Researcher: The target is the CI repressor from Acetobacter, possibly just one domain of it, and the binder is a nanobody.
Target sequence: MKTVHEIIAEMGGTRKAARLLSLPPSTVQSWKAKGRIPAERVLEIEAASGIDRACLRPDLFGDEQKVNEGIAA
Starting nanobody: QVQLVESGGGLVQAGGSLRLSCAASGRTDSITTSGWFRQAPGKEREFVAVVDASGDDTDYAHSVKGRFTISRDNAKNTVYLQMNSLKPEDTAVYYCAVSILTSSGRYKLYWGQGTQVTVSS

A model of the two together, with the target as the first chain:
């Protein structure tokens, strides 16, 4: 799984990522400090960077059960 | 494994309010993130709101920010979505979801069966 630092580096660093998203660099820096991309920004970042939403937030978009059959296996 | 029991959906007039509940049971000590997603007919499922295990770190979709509030009661392993100022475009099946970090370091997403919310004008 990619860390927030790795994600931001793929976008060209904090200042470039902030420019791509039209955000202050301090906002992007706060994501790196927190270690988590805000869920509301995931689709924006996917659109701006091409990084899959499942890589950005695997806890929200990662491995999923498509059907409610066999919760335990 | 974890089981999710959703409640609180229904029919409401525009401008009204509903409160959704999602009670988790089973392996709840490994839940890292709890949230709500929704799916309107003919649309992809979309993110609505999420809260971390502590209850302190919340996020909302732009379309619901200021109107919906997610919260959790860790003693009851229950997550709530307070929906105010409801609009017809909020009509959807709302799904509770939890994310569990497994011992292998992978996240597993568990979903409820969904609860219908219908907002009439």
């Amino acid at each position: 799984m990619k860390t927030v630092h790795e994600i931001i580096a793929e976008m060209g660093g904090t200042r470039k990522a902030a420019r791509l998203l039209s955000l202050p660099p301090s906002t992007v820096q706060s994501w790196k400090a927190k270690g988590r991309i805000p869920a509301e920004r995931v689709l924006e970042i996917e659109a701006a960077s091409g990084i899959d939403r499942a890589c950005l937030r695997p806890d929200l978009f990662g491995d999923e059960q498509k059907v409610n059959e066999g919760i335990a296996a | 494994q974890v089981q999710l029991v959703e409640s609180g959906g229904g029919l409401v007039q525009a401008g009204g309010s509903l409160r959704l509940s999602c009670a988790a049971s089973g392996r709840t000590d490994s839940i890292t993130t709890s949230g709500w997603f929704r799916q309107a007919p003919g649309k992809e499922r979309e993110f609505v709101a999420v809260v971390d295990a502590s209850g302190d770190d919340t996020d909302y979709a732009h379309s619901v920010k200021g109107r919906f509030t997610i919260s959790r009661d860790n003693a009851k392993n229950t997550v709530y979505l307070q929906m105010n100022s409801l609009k017809p475009e909020d009509t959807a099946v709302y799904y509770c979801a939890v994310s569990i970090l497994t011992s292998s370091g992978r996240y597993k997403l568990y979903w409820g069966q969904g609860t219908q919310v219908t907002v009439s004008s």
Which site are we considering?

Modeller: The target's helix and loop residues around Lys34 to Glu40 and Arg53 to Asp63. All structures and binding changes here are computed, not measured. Numbering runs sequentially along each chain, without an antibody scheme.

Researcher: Does D59E, in CDR2, make the nanobody a weaker binder?

Modeller: No, a much stronger one is predicted. The starting design has no reliable placement on the target. Now the binder's Glu59 forms salt bridges with target Arg36 and Arg57, packs against Arg36 and Ala39, and hydrogen-bonds to the Ala39 backbone. Its extra methylene probably brings the carboxylate within reach of the arginines. This candidate becomes the reference, the design to beat.

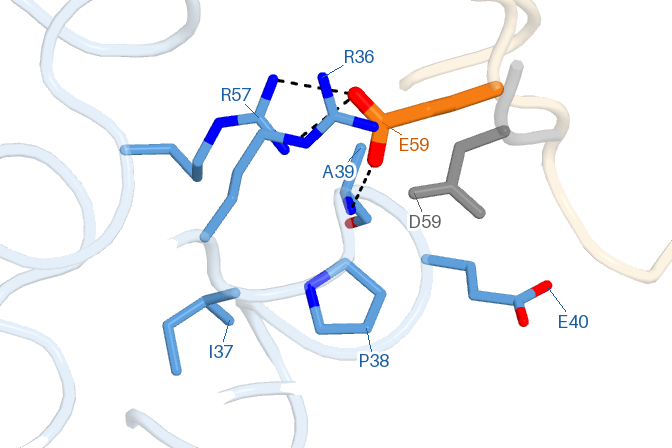
D59E near target Arg36, Ala39 and Arg57, with the old side chain gray, the new one orange and target residues blue. The close-ups each come from a single predicted structure, whose polar contacts are dashed; the discussion ignores those that don't recur across predictions.

Researcher: Does L109R, in CDR3, make it a better binder?

Modeller: Yes, the prediction improves. Leu109 lies against target Leu60 and Gly62, pairing backbone to backbone with Asp63 and Gln65. Arg109 gives up that pairing but hydrogen-bonds to the target's Asp59 and Leu60 backbone while resting on Leu60 and Asp63. Arginine's hydrogen-bond donors plausibly suit those carbonyls. The reference now carries both mutations.

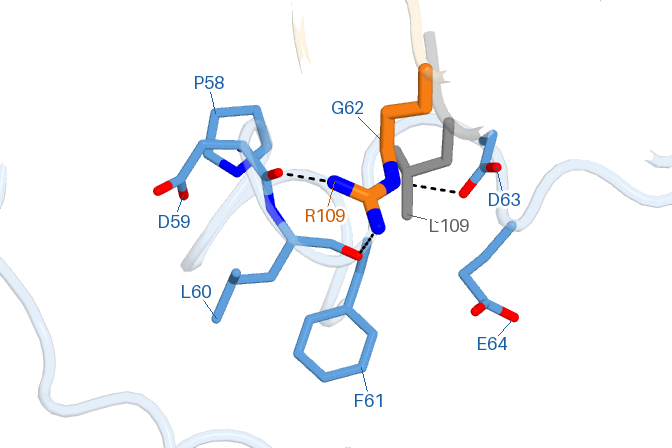
L109R beside target Asp59, Leu60 and Asp63.

Researcher: Tell me whether R109T leaves binding better or worse than the reference.

Modeller: Worse, as modelled. Thr109 bonds to the target backbone at Leu60, Gly62 and Asp63, but no longer at Asp59. The pose shifts, and although the binder's Phe47 and His62 gain contact with target Glu40, its Lys65 loses a salt bridge there. Arg109 stays.

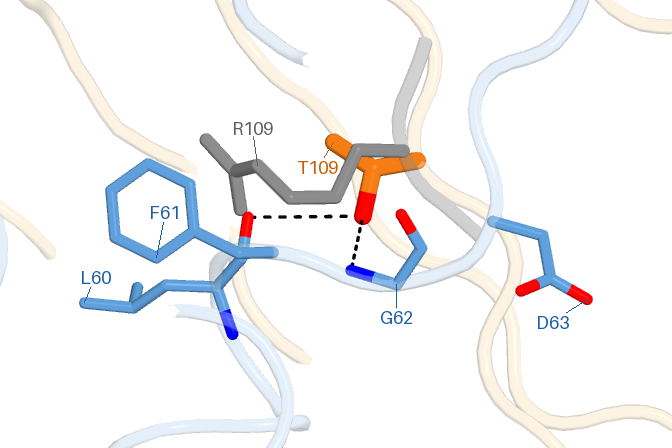
R109T near target Leu60 to Asp63, with the old binder overlaid on the new pose.

Researcher: Hypothetically, would D57Y, in CDR2, make binding worse or better?

Modeller: Far worse, by prediction. The binder's Asp57 forms a salt bridge with target Arg36. Tyrosine packs against that arginine and hydrogen-bonds to it, but carries no charge, and the binder's Glu59 loses its own bridge and packing there. Arg36 appears to favor acidic partners.

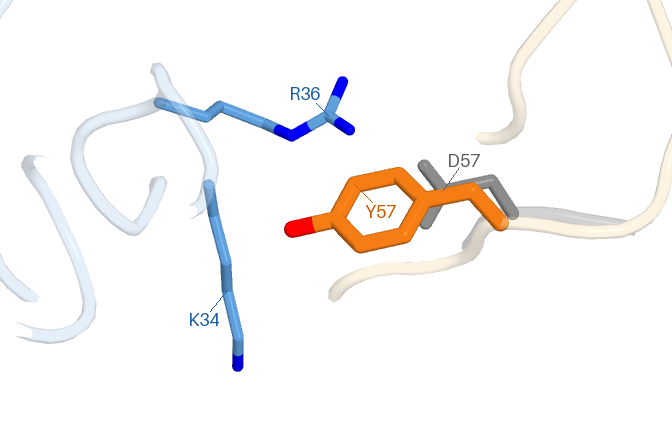
D57Y beside target Lys34 and Arg36.

Researcher: Does the Y110L candidate gain or lose affinity?

Modeller: It loses predicted affinity. Tyr110, in CDR3, has no persistent target contact, and leucine only grazes target Val67. The binder's Arg109 and Trp111 even gain polar contacts with target Glu64, so the contacts don't explain the decline.

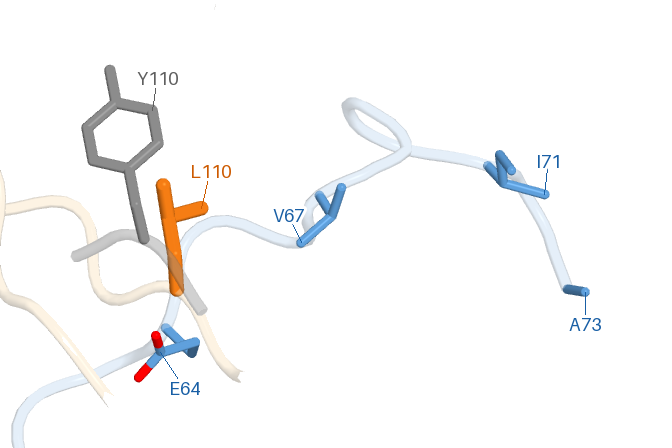
Y110L with target Glu64, Val67 and Ile71.

Researcher: If we introduce Y107L, also in CDR3, should we expect improvement?

Modeller: No, expect a large decline. Tyrosine and leucine both sit against target Pro58 and Asp59, and the binder's Arg109 gains backbone bonds. My inference is that a flat aromatic ring covers the proline better than a branched chain does.

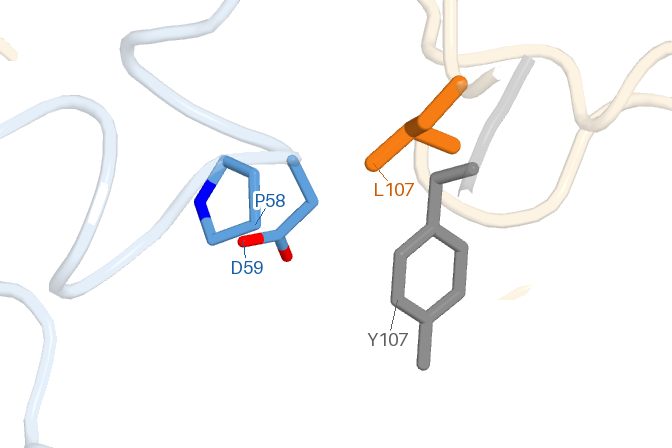
Y107L against target Pro58 and Asp59.

Researcher: Does R109I make it a weaker binder?

Modeller: Yes, weaker in the model. Isoleucine packs along target Leu60, Phe61 and Gly62 and restores the backbone pairing seen with leucine. Its side chain cannot make arginine's hydrogen bonds, which seem to be worth more.

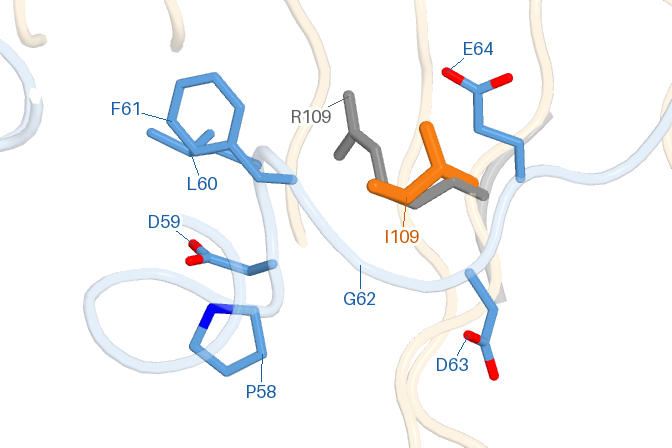
R109I along target Pro58 to Glu64, with the old binder overlaid on the new pose.

Researcher: Does D57W make it a better binder?

Modeller: No, a worse one is predicted. Tryptophan lies against target Arg36 and Arg57, but the Arg36 salt bridges from both Asp57 and Glu59 of the binder disappear. Ring packing apparently cannot replace charge pairing here.

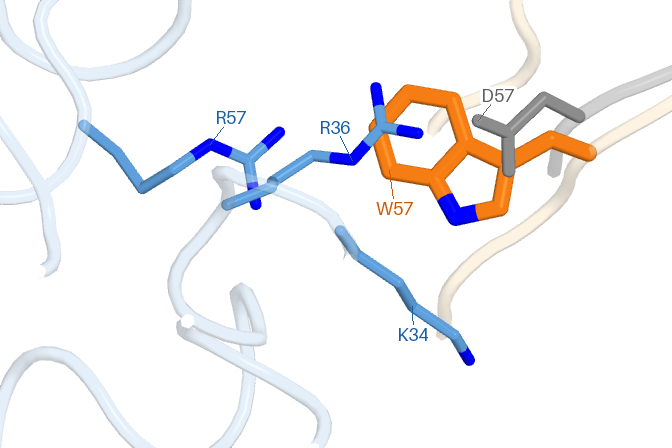
D57W near target Lys34, Arg36 and Arg57.

Researcher: Is binding better or worse with R109S?

Modeller: Computed binding is worse. Serine finds backbone bonds with target Leu60, Gly62, Asp63 and Gln65, yet loses arginine's packing and its bond to target Asp59. As with threonine, the pose moves and the binder's Lys65 parts from target Glu40.

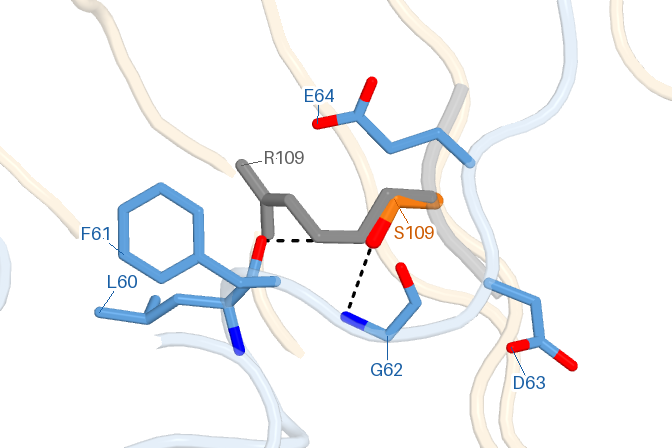
R109S near target Leu60 to Glu64, with the old binder overlaid on the new pose.

Researcher: Would K108F, in CDR3, make binding worse or better?

Modeller: Worse, the model suggests. Lys108 has no lasting contact, whereas phenylalanine leans on target Gln65, and the binder's Thr33 gains a hydrogen bond to target Asp59. These gains leave the decline unexplained.

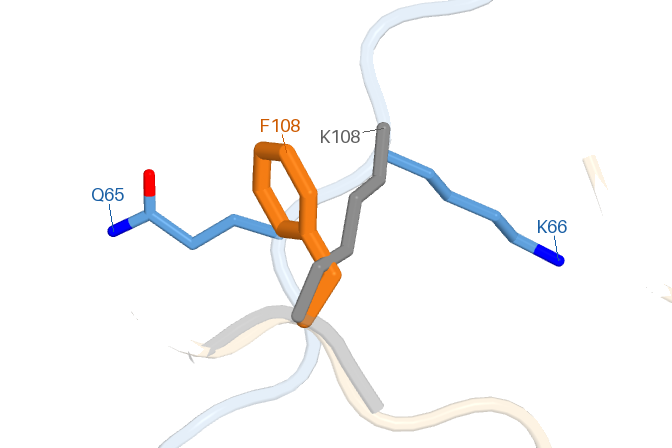
K108F near target Gln65 and Lys66, with the old binder overlaid on the new pose.

Researcher: Explain whether Y107V gains or loses affinity.

Modeller: It loses a great deal of predicted affinity. Valine still touches target Pro58 but no longer reaches Asp59. Since leucine touches both and also fares badly, tyrosine's ring or hydroxyl probably matters beyond reach alone.

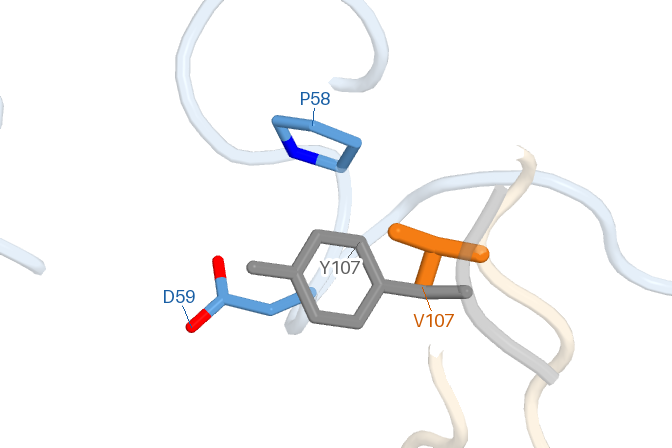
Y107V beside target Pro58 and Asp59.

Researcher: Should we expect Y110E to improve the binder?

Modeller: No, expect a decline. Neither tyrosine nor glutamate holds a contact with the target, so any effect is presumably indirect, perhaps through the shape of CDR3.

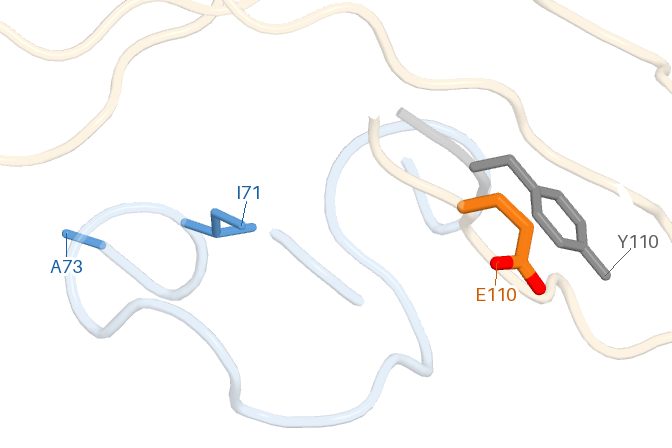
Y110E with target Ile71 and Ala73.

Researcher: Does V50L, in CDR2, weaken binding?

Modeller: Yes, the predicted weakening is large. Both residues pack against target Leu60, so the contacts give no clear reason. The space may be too snug for leucine's extra carbon.

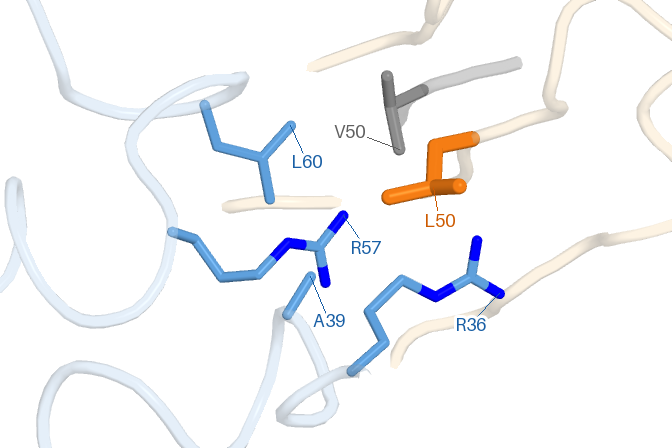
V50L near target Ala39, Arg57 and Leu60.

Researcher: Does R109Y make it a better binder?

Modeller: No, a far worse one, as computed. Tyrosine keeps only the packing against target Leu60, losing arginine's backbone hydrogen bonds and its contact with Asp63, and the pose shifts. A rigid ring seems poorly suited to this loop.

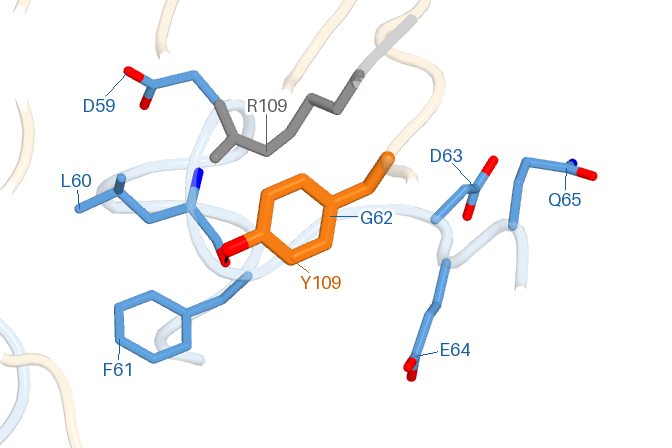
R109Y along target Asp59 to Gln65.

Researcher: Tell me whether D57P leaves binding better or worse.

Modeller: Worse, in prediction. Proline merely brushes target Arg36 where aspartate forms a salt bridge, and the binder's Glu59 stops packing on that arginine. The lost charge is again the likely cost.

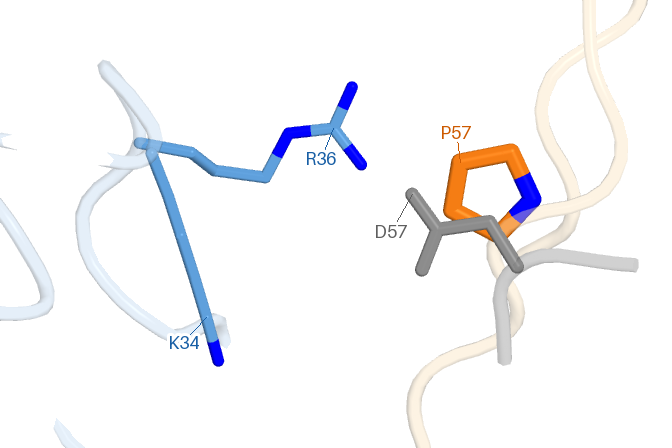
D57P beside target Lys34 and Arg36.

Researcher: Hypothetically, would Y110F make binding worse or better?

Modeller: Neither; modelled binding is about equal. Neither ring has a stable target contact. Given the leucine and glutamate results, the ring may support the binder's own structure, with the hydroxyl dispensable. The reference keeps Tyr110.

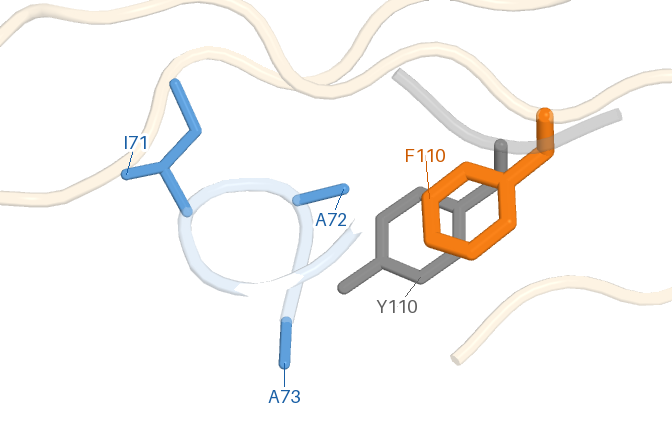
Y110F with target Ile71 to Ala73.

Researcher: Does the T33N candidate, changed in CDR1, gain or lose affinity?

Modeller: It gains predicted affinity. Thr33 only skims target Asp59, while Asn33 hydrogen-bonds to it. The amide probably reaches better than threonine's hydroxyl, though the pose also shifts and may contribute. This candidate becomes the reference.

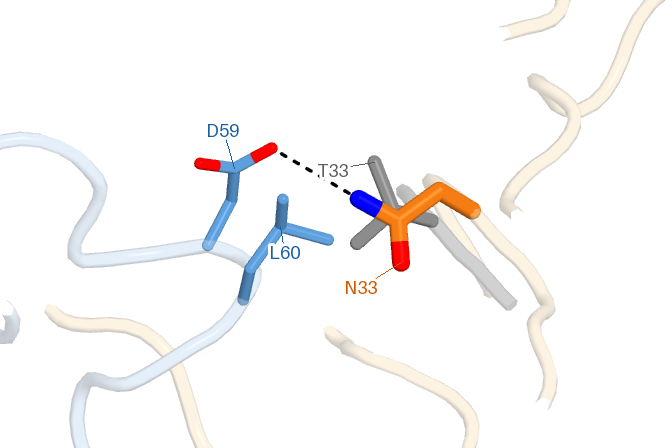
T33N beside target Asp59 and Leu60.

Researcher: Which design is best overall?

Modeller: The one combining D59E, L109R and T33N. It is predicted to bind far better than the start, with moderate confidence in its interface.
Final nanobody: QVQLVESGGGLVQAGGSLRLSCAASGRTDSITNSGWFRQAPGKEREFVAVVDASGDDTEYAHSVKGRFTISRDNAKNTVYLQMNSLKPEDTAVYYCAVSILTSSGRYKRYWGQGTQVTVSS

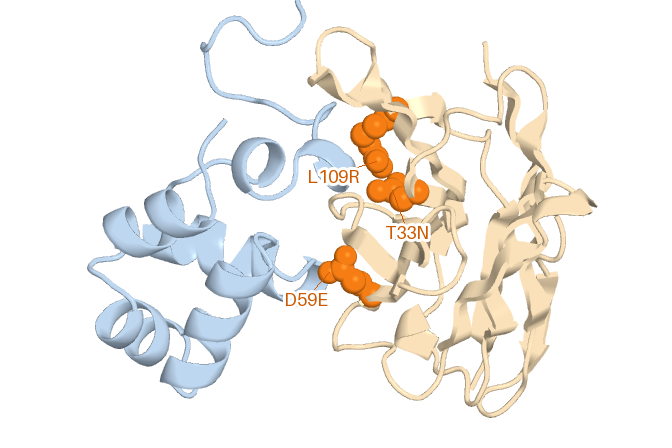
The final complex, with the target pale blue, the binder pale orange and side chains that differ from the start as orange spheres.

Researcher: What does this target want from a binder?

Modeller: The predictions favor acids facing its arginines: binder Asp57 against Arg36, and Glu59 against Arg36 and Arg57. Along the target's Pro58 to Asp63 stretch, they favor tyrosine at binder position 107 over Pro58, compact valine at 50 against Leu60, and asparagine at 33 bonding to Asp59. Position 109 does best with arginine, which bonds to the target backbone and, in the final design, forms a salt bridge with Asp63.

Other binder residues contribute contacts but are untested by mutation. Phe37 and Phe47 pack against target Phe61, Glu44 pairs with target Arg53, and Lys65 with target Glu40, while Ser99 and Trp111 hydrogen-bond to target Asp59 and Asp63, respectively.

In the binder, the predictions argue against removing the charge at 57, replacing Arg109, putting leucine at 50 or phenylalanine at 108, and giving up the rings at 107 or 110. Added contacts alone are a poor guide, since several candidates gain them and still lose predicted affinity.